Editing a nanobody against an Aliarcobacter histidine kinase

The target is a histidine kinase from Aliarcobacter, possibly a single domain of it: MNKKVSTILGSFHENQYSQVILNLLTNAKDVLVLRNIDNPSIKIVLDTKKDRSIVYISDNGGGIEEDKKDLIFEPYFTTKQKGSGIGLYMSKMIIEKHFKGKIEVENTKVGATFIVYS

The starting nanobody, numbered sequentially like the target, is: QVQLVESGGGLVQPGGSLRLSCAASGSTFSIHIMGWYRQAPGEQRESVASMFRSGITDYADSVKGRFTISRDNAKNTVALQMNSLKPEDTAVYYCHAVVLDGVDVLEYWGQGTQVTVSS

Here is the predicted structure of the unmutated complex.
Amino acid sequence: MNKKVSTILGSFHENQYSQVILNLLTNAKDVLVLRNIDNPSIKIVLDTKKDRSIVYISDNGGGIEEDKKDLIFEPYFTTKQKGSGIGLYMSKMIIEKHFKGKIEVENTKVGATFIVYS
Amino acid sequence: QVQLVESGGGLVQPGGSLRLSCAASGSTFSIHIMGWYRQAPGEQRESVASMFRSGITDYADSVKGRFTISRDNAKNTVALQMNSLKPEDTAVYYCHAVVLDGVDVLEYWGQGTQVTVSS
């Protein structure tokens, strides 16, 4: 089985916002690897509306089980055997508390899209 | 792929009200954002109001308190209730949608509906 991950990895400046983005990318990569996705893909779209930024991080990893969508941002939630550092809960706290924004997820036909609105 | 059809524009006196409606048709994709932009003659198109599927709203400062956006996710419709209209609100109003389609983020626009506020 061949895995192909399309990702945008540049130099990241150390700050809390960059940590959130990296965690979301790592989450998408981990899902693509765990599920052995054929022709894996991660796409980042950046947009700006009225001095607000919106970042979309989309994967083709099959999405999030509907009964878990409300849980993935809860403290200590994980489906991985070995959790990563910051987790989705901390990412939500950083975006919503520090940046006064929102972090959300939507399933698409092929995967999940995380939306960071700040 | 997605078509947006606006309705509800027209001529109204200052202080009056109008309700704009927009329906999205086509594919069954998730419509992440629905909202309204406007463009007056000689001006750039500007955001008026938008609503995320989750219910988060964003309004231009010039319309806060006077305009209310609402959205029906099941019907893929959005409406803009415009109260206390002023001559400055005269513009073509465009429905706008952001659609998540696989790994792509796509924007769609309606053809626009004229709102004229004049005594």

All structures and binding effects here are computed, not measured.

In trial 1, p.Asp58Trp, when placed in the parent sequence (the best design so far), unfavorably shifts predicted binding. Binder Asp58, in CDR2, hydrogen-bonds to target Tyr117. The tryptophan variant cannot be placed reliably, so its contacts are unknown, though a bulky ring may be a poor substitute for that small polar group.

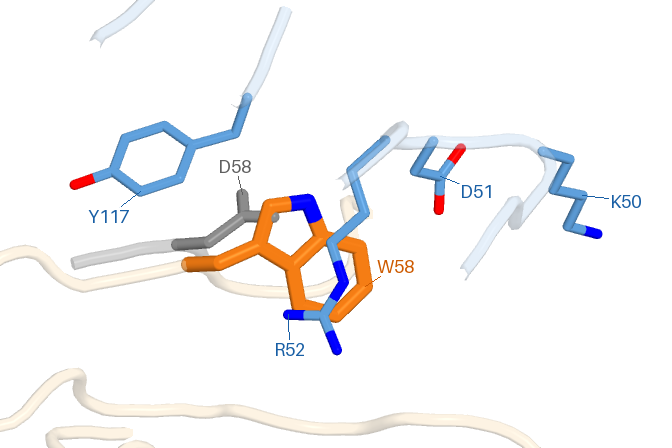
Binder p.Asp58Trp near target Lys50, Asp51, Arg52 and Tyr117, with the old side chain gray, the new one orange and target residues blue. Here and below, any dashes link polar atoms that lie close in one sampled model; the description keeps to bonds found in a majority of the models.

Following p.Phe29Leu/p.Arg53Gly in trial 2, the binder is predicted to bind more weakly. In the parent sequence, Phe29 in CDR1 only grazes target Lys109, and Arg53 in CDR2 only grazes target Glu106. The variant has no dependable placement, and such faint contacts explain neither the loss nor which edit causes it.

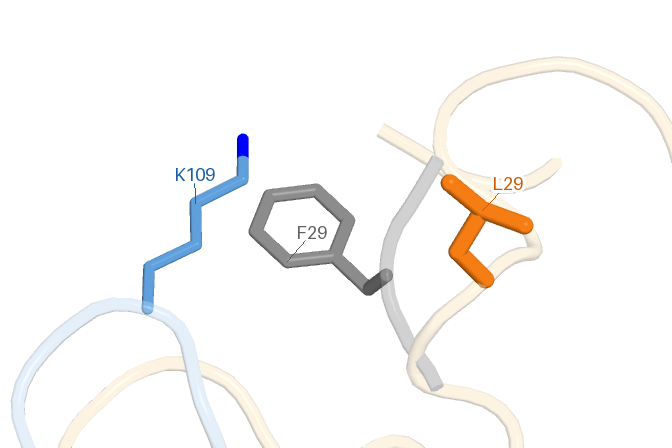
Binder p.Phe29Leu near target Lys109, with the variant overlaid on the earlier design's pose.

The thing to know about p.Ser50Asp, trial 3, is that it strengthens the modelled interaction. Binder Ser50, in CDR2, has no consistent partner, whereas aspartate lies against target Lys49 and forms salt bridges to it and target Lys50. Binder Ile33, Ser47 and Asp58 also gain contacts with these lysines. An acid facing a basic patch is the likely benefit, and the edit enters the parent sequence.

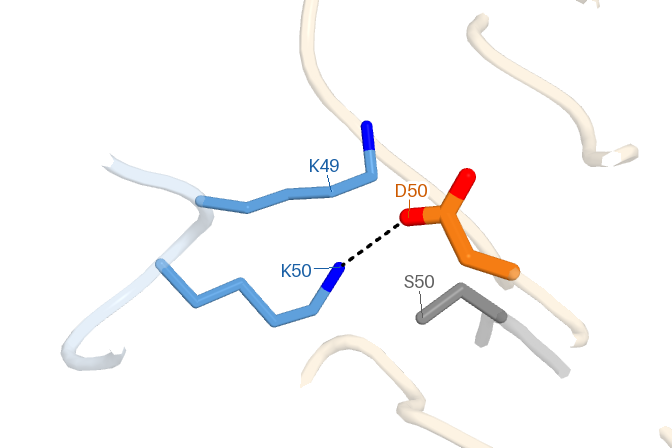
Binder p.Ser50Asp with target Lys49 and Lys50.

In trial 4, p.Phe29Lys/p.Arg53Pro shifts predicted binding sharply for the worse. Binder position 29 has no stable contact before or after, and Pro53 merely brushes target Glu104, Glu106 and Tyr117. Elsewhere, binder Ser30 loses its hydrogen bond to target Glu106, and binder Ser47 and Asp50 lose their bonds to target Lys50. Proline may distort CDR2, but the two edits cannot be separated.

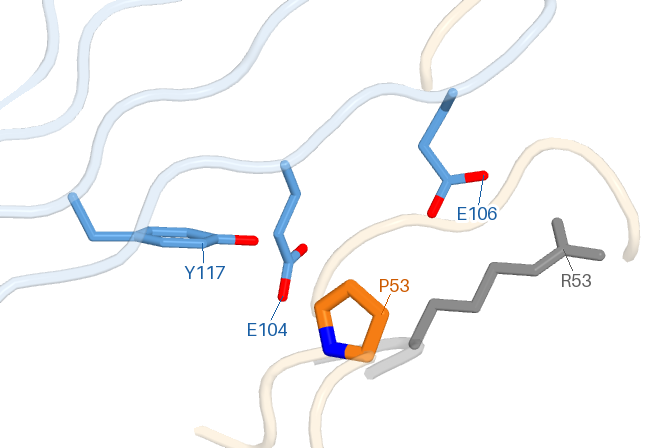
Binder p.Arg53Pro with target Glu104, Glu106 and Tyr117.

Following p.Ile33Phe in trial 5, computed binding is weaker. Both side chains at this CDR1 position rest against target Lys49. The variant even adds contacts elsewhere, including binder Phe29 with target Lys109 and binder His32 with target Glu106, so the contacts do not account for the decline.

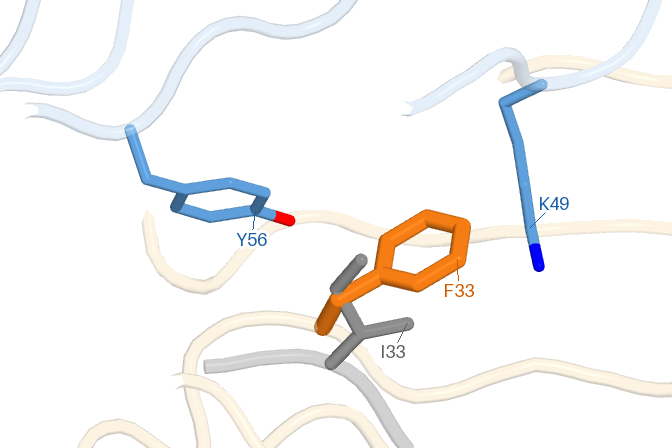
Binder p.Ile33Phe with target Lys49 and Tyr56.

Trial 6, p.Ile33Asp/p.Val103Asp, greatly weakens the predicted interaction. Binder Ile33 normally meets target Lys49, while Val103 in CDR3 nestles against target Lys43, Ser58, Asp59 and Asn60. The variant's position on the target is uncertain. Trading hydrophobic side chains for acids, one beside target Asp59, is a plausible cost, though either edit could be responsible.

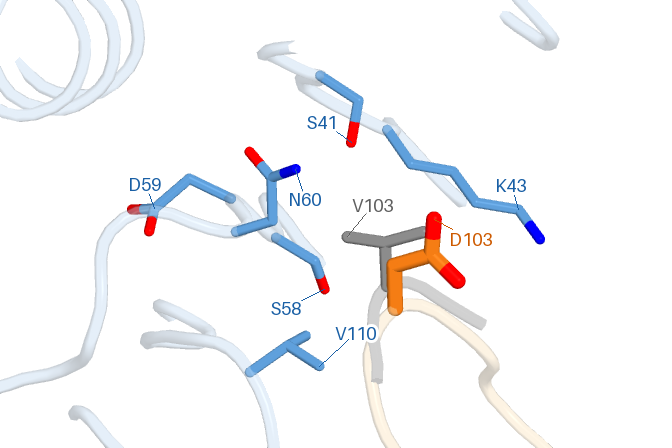
Binder p.Val103Asp with target Ser41, Lys43, Ser58, Asp59, Asn60 and Val110.

Placed in the parent sequence for trial 7, p.Gly102Leu shifts modelled binding very unfavorably. Gly102, in CDR3, skims target Ser58, Thr108, Val110 and Thr113. Leucine contacts target Val110 and makes a backbone hydrogen bond to target Thr108, while binder Phe52 leaves target Ile54. The local gains do not explain the result; perhaps the loop needs glycine's small size or backbone freedom.

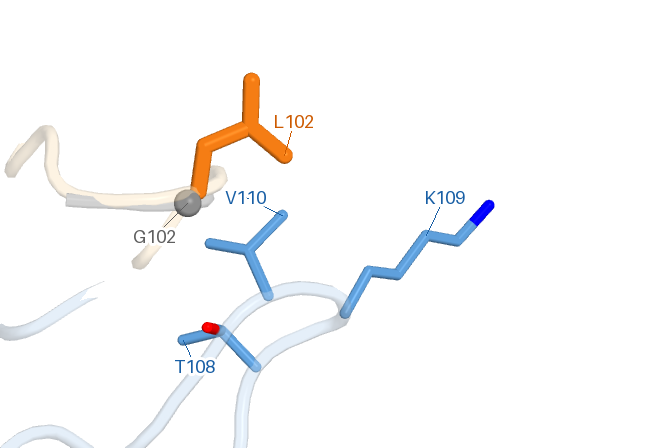
Binder p.Gly102Leu with target Thr108, Lys109 and Val110.

Following p.Asp58Pro in trial 8, the binder is expected to bind far more weakly. In the current parent sequence, Asp58 leans on target Lys50 and forms a salt bridge with target Arg52. The proline variant yields no trustworthy complex. Proline removes the charge and a backbone hydrogen-bond donor, so it may disturb both the pairing and the binder's own strand.

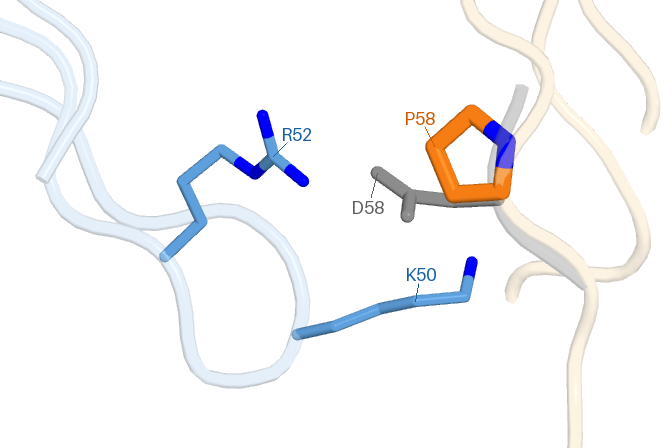
Binder p.Asp58Pro near target Lys50 and Arg52, with the variant overlaid on the earlier design's pose.

The point about p.Leu100Ile, trial 9, is that it weakens the computed interaction. Leu100, in CDR3, sits against target Tyr56, Glu106 and Thr113; isoleucine swaps the Glu106 contact for target Ile115. Farther away, binder Ser47, Asp50 and Asp58 lose interactions with target Lys50. Both residues are hydrophobic, so shape probably matters: branching closer to the backbone may seat the binder differently.

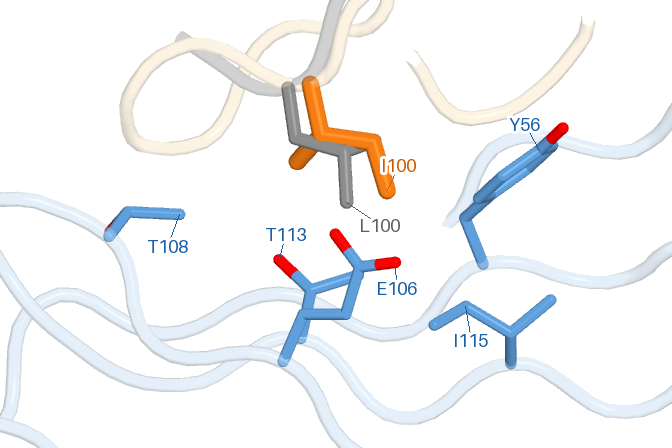
Binder p.Leu100Ile with target Tyr56, Glu106, Thr108, Thr113 and Ile115.

In trial 10, p.Phe29Tyr/p.Ser30Gly leaves predicted binding about where it was. In CDR1, Tyr29 reaches target Lys109, which phenylalanine does not steadily do here, while Gly30 gives up the hydrogen bond to target Glu106. Binder Asp58 gains a salt bridge to target Lys50, and binder Ile33 leaves target Lys49. These changes may cancel or may each matter little. The pair is not kept.

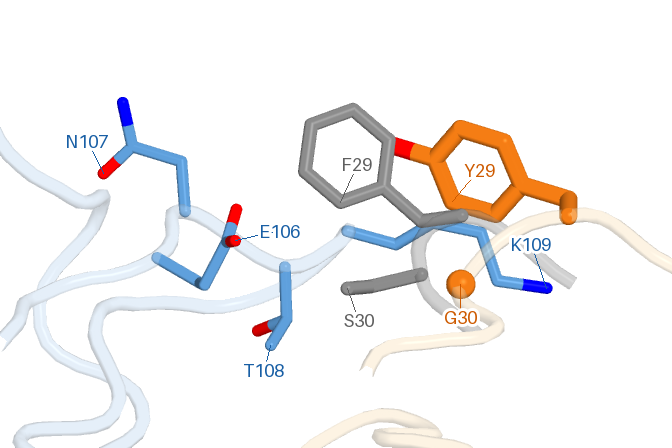
Binder p.Phe29Tyr/p.Ser30Gly with target Glu106, Asn107, Thr108 and Lys109.

Following p.Asp58Ser in trial 11, modelled binding is weaker. Serine still touches target Lys50 but loses the salt bridge to target Arg52, and binder Ser30 loses its bond to target Glu106. With tryptophan and proline also faring worse, the acid itself seems useful beside these basic residues.

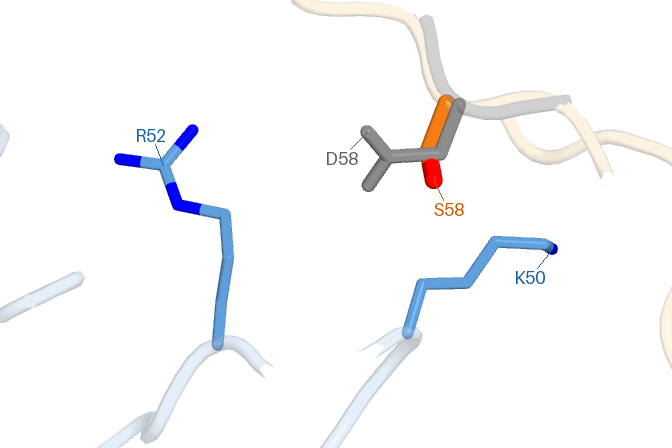
Binder p.Asp58Ser with target Lys50 and Arg52.

What matters about p.Asp50Thr, trial 12, is that it severely weakens the predicted interaction. Threonine cannot reproduce aspartate's salt bridges to target Lys49 and Lys50, and no reliable binding arrangement emerges. Since serine also does worse than aspartate, this position appears to need a negative charge more than a small polar group.

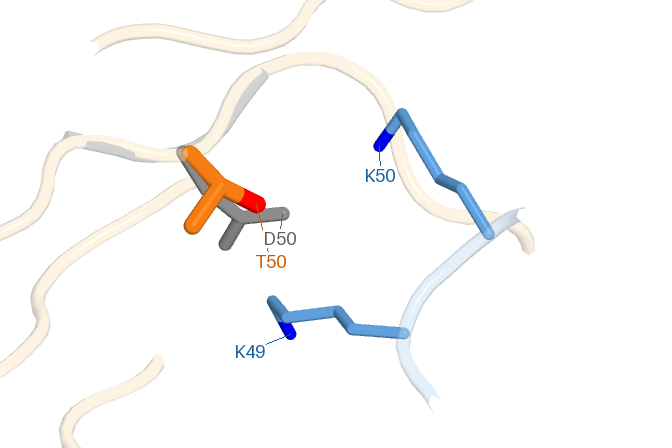
Binder p.Asp50Thr near target Lys49 and Lys50, with the variant overlaid on the earlier design's pose.

In trial 13, p.Glu107Arg leaves computed binding essentially unchanged. Glu107, in CDR3, lies near the like-charged target Asp47, and arginine turns that repulsion into a salt bridge. However, binder Ile33 and Asp50 no longer rest on target Lys49, and binder Ser47 loses its bond to target Lys50, possibly offsetting the gain. The parent sequence keeps glutamate.

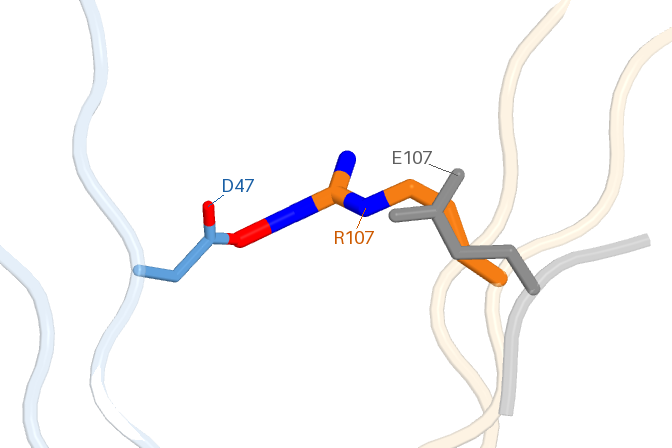
Binder p.Glu107Arg with target Asp47.

Following p.Leu100Lys in trial 14, the binder is predicted to bind much more weakly. Leucine covers target Tyr56, Glu106 and Thr113, but the lysine variant cannot be positioned with confidence. Despite the nearby glutamate, a charge probably suits this site poorly. Taken with isoleucine, the result suggests a preference for both leucine's nonpolar character and its shape.

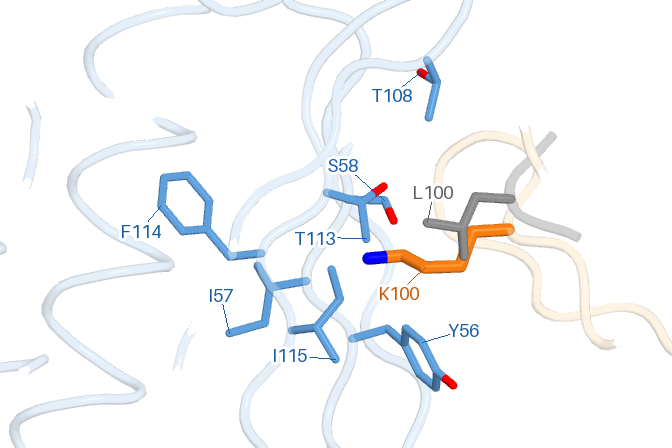
Binder p.Leu100Lys near target Tyr56, Ser58, Thr113 and Ile115, with the variant overlaid on the earlier design's pose.

Trial 15, p.Val105Glu, greatly weakens the modelled interaction. Val105, in CDR3, makes hydrophobic contact with target Val45 and Tyr56. Glutamate instead forms a salt bridge to target Lys49 and a hydrogen bond to Tyr56, but approaches the acidic target Asp47. Binder Ser30, Asp50 and Ser54 lose bonds to target Glu106, Lys50 and Glu104, respectively. The new polar contacts apparently cannot repay these costs.

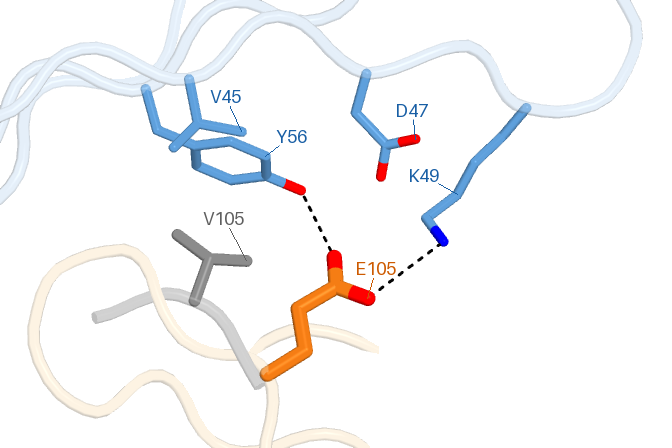
Binder p.Val105Glu with target Val45, Asp47, Lys49 and Tyr56.

In trial 16, p.Val103Leu favorably shifts predicted binding. Leucine keeps valine's contacts with target Lys43, Ser58 and Asp59, and exchanges target Asn60 for Val110. The longer side chain probably benefits from that nonpolar partner, even though binder Phe52 leaves target Ile54 and binder Asp58 leaves target Lys50. The edit joins p.Ser50Asp in the parent sequence.

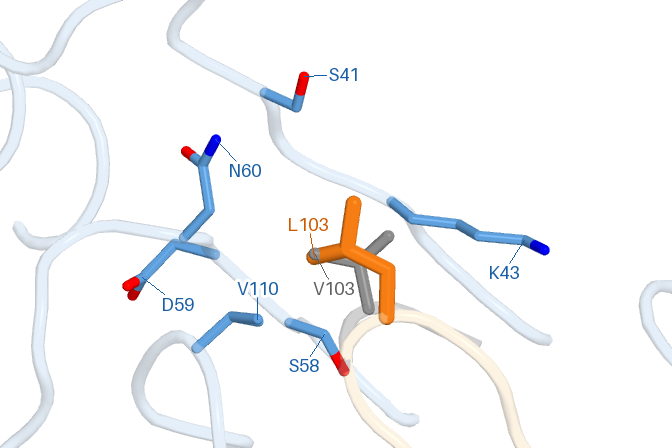
Binder p.Val103Leu with target Ser41, Lys43, Ser58, Asp59, Asn60 and Val110.

Following p.Leu103Lys in trial 17, computed binding is far weaker. Lysine still lies along target Lys43, Ser58 and Asp59 and adds a hydrogen bond to target Ser41, but loses target Val110. A positive charge beside target Lys43 may add to the cost. The site seems to prefer uncharged hydrocarbon, which also fits the earlier pair containing p.Val103Asp.

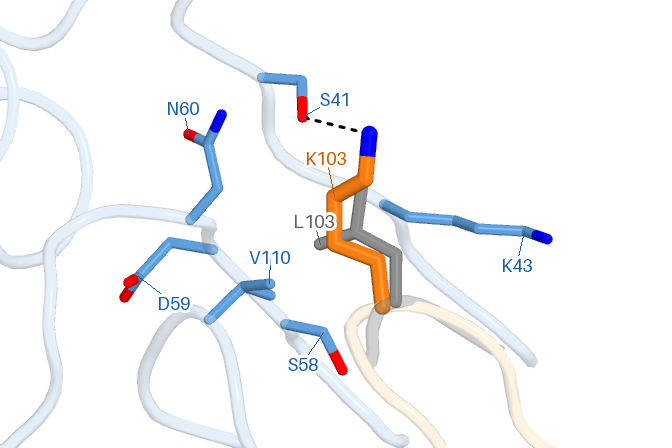
Binder p.Leu103Lys with target Ser41, Lys43, Ser58, Asp59, Asn60 and Val110.

The thing to know about p.Ser30Ala, trial 18, is that it leaves the predicted interaction much as it was. Binder Ser30 now only brushes target Glu106, and alanine has no lasting contact. Binder Arg53 gains a salt bridge to that glutamate, and binder Ile56 meets target Tyr117. The serine hydroxyl looks dispensable, but the edit is not carried forward.

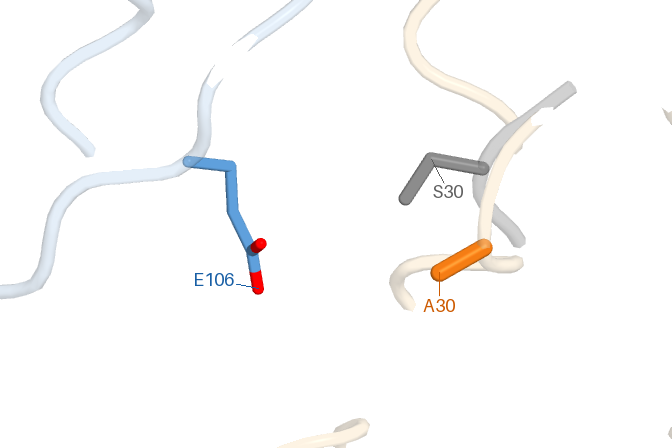
Binder p.Ser30Ala with target Glu106.

In trial 19, p.Ser30Arg/p.Phe52Ser shifts modelled binding favorably. Binder Arg30 trades serine's glancing contact with target Glu106 for a place near the like-charged target Lys69. In CDR2, Ser52 only skims target Glu104 and Tyr117, where phenylalanine pressed against Tyr117. Neither looks helpful locally, but binder Ile56 now meets target Tyr117, binder Asp58 rests against target Arg52, and binder Asp50 gains a salt bridge to that arginine while lying less closely against target Lys49. Removing the ring may let CDR2 resettle, though neither edit is tested alone. Both are kept.

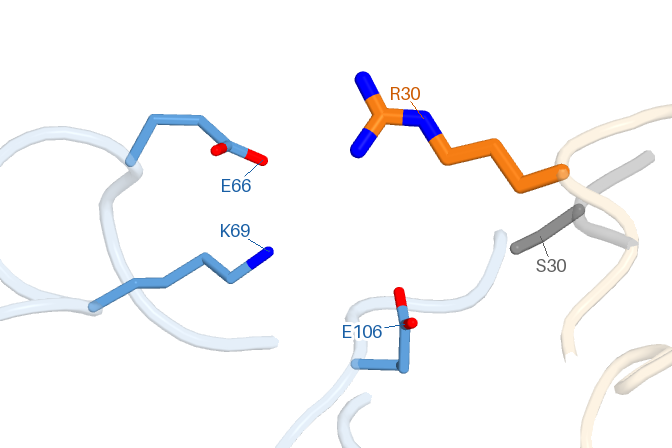
Binder p.Ser30Arg with target Glu66, Lys69 and Glu106.

The best design overall carries p.Ser30Arg/p.Ser50Asp/p.Phe52Ser/p.Val103Leu. Its predicted binding is far better than the starting nanobody's, and its interface is modelled with confidence.

Its sequence is: QVQLVESGGGLVQPGGSLRLSCAASGSTFRIHIMGWYRQAPGEQRESVADMSRSGITDYADSVKGRFTISRDNAKNTVALQMNSLKPEDTAVYYCHAVVLDGLDVLEYWGQGTQVTVSS

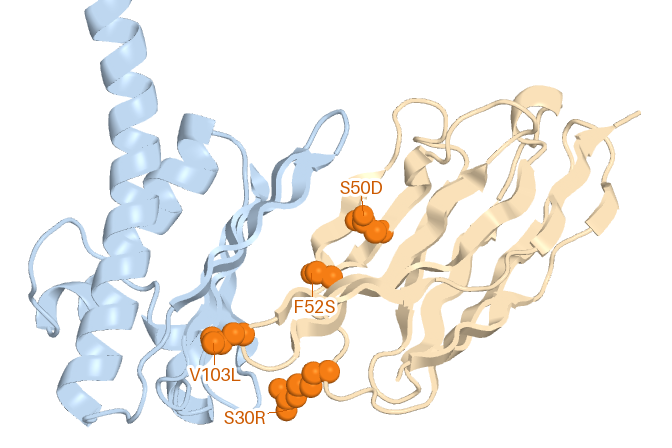
The whole final complex, with the target pale blue, the binder pale orange and side chains that differ from the start as orange spheres.

Against this target, the predictions favor hydrophobic CDR3 side chains laid on the target's strands: binder Leu100 on target Tyr56, Glu106 and Thr113, binder Leu103 on target Lys43, Ser58 and Asp59, and binder Val105 on target Val45 and Tyr56. They also favor acids facing the target's basic patch, with binder Asp50 pairing with target Lys49 and Arg52, and binder Asp58 beside that arginine. Binder Asp104 with target Lys43, Ser54 with target Glu104, and His32 and Ile56 with target Tyr117 add further contacts, though no trial edits them.

The predictions disfavor charges at binder positions 100, 103 and 105, isoleucine at 100, leucine in place of Gly102, phenylalanine at 33, and losing the acid at 50 or 58. Both pairs that replace binder Arg53 also do worse. Binder positions 30 and 107 appear more tolerant, and an added salt bridge or hydrogen bond is a poor guide when the surrounding contacts suffer.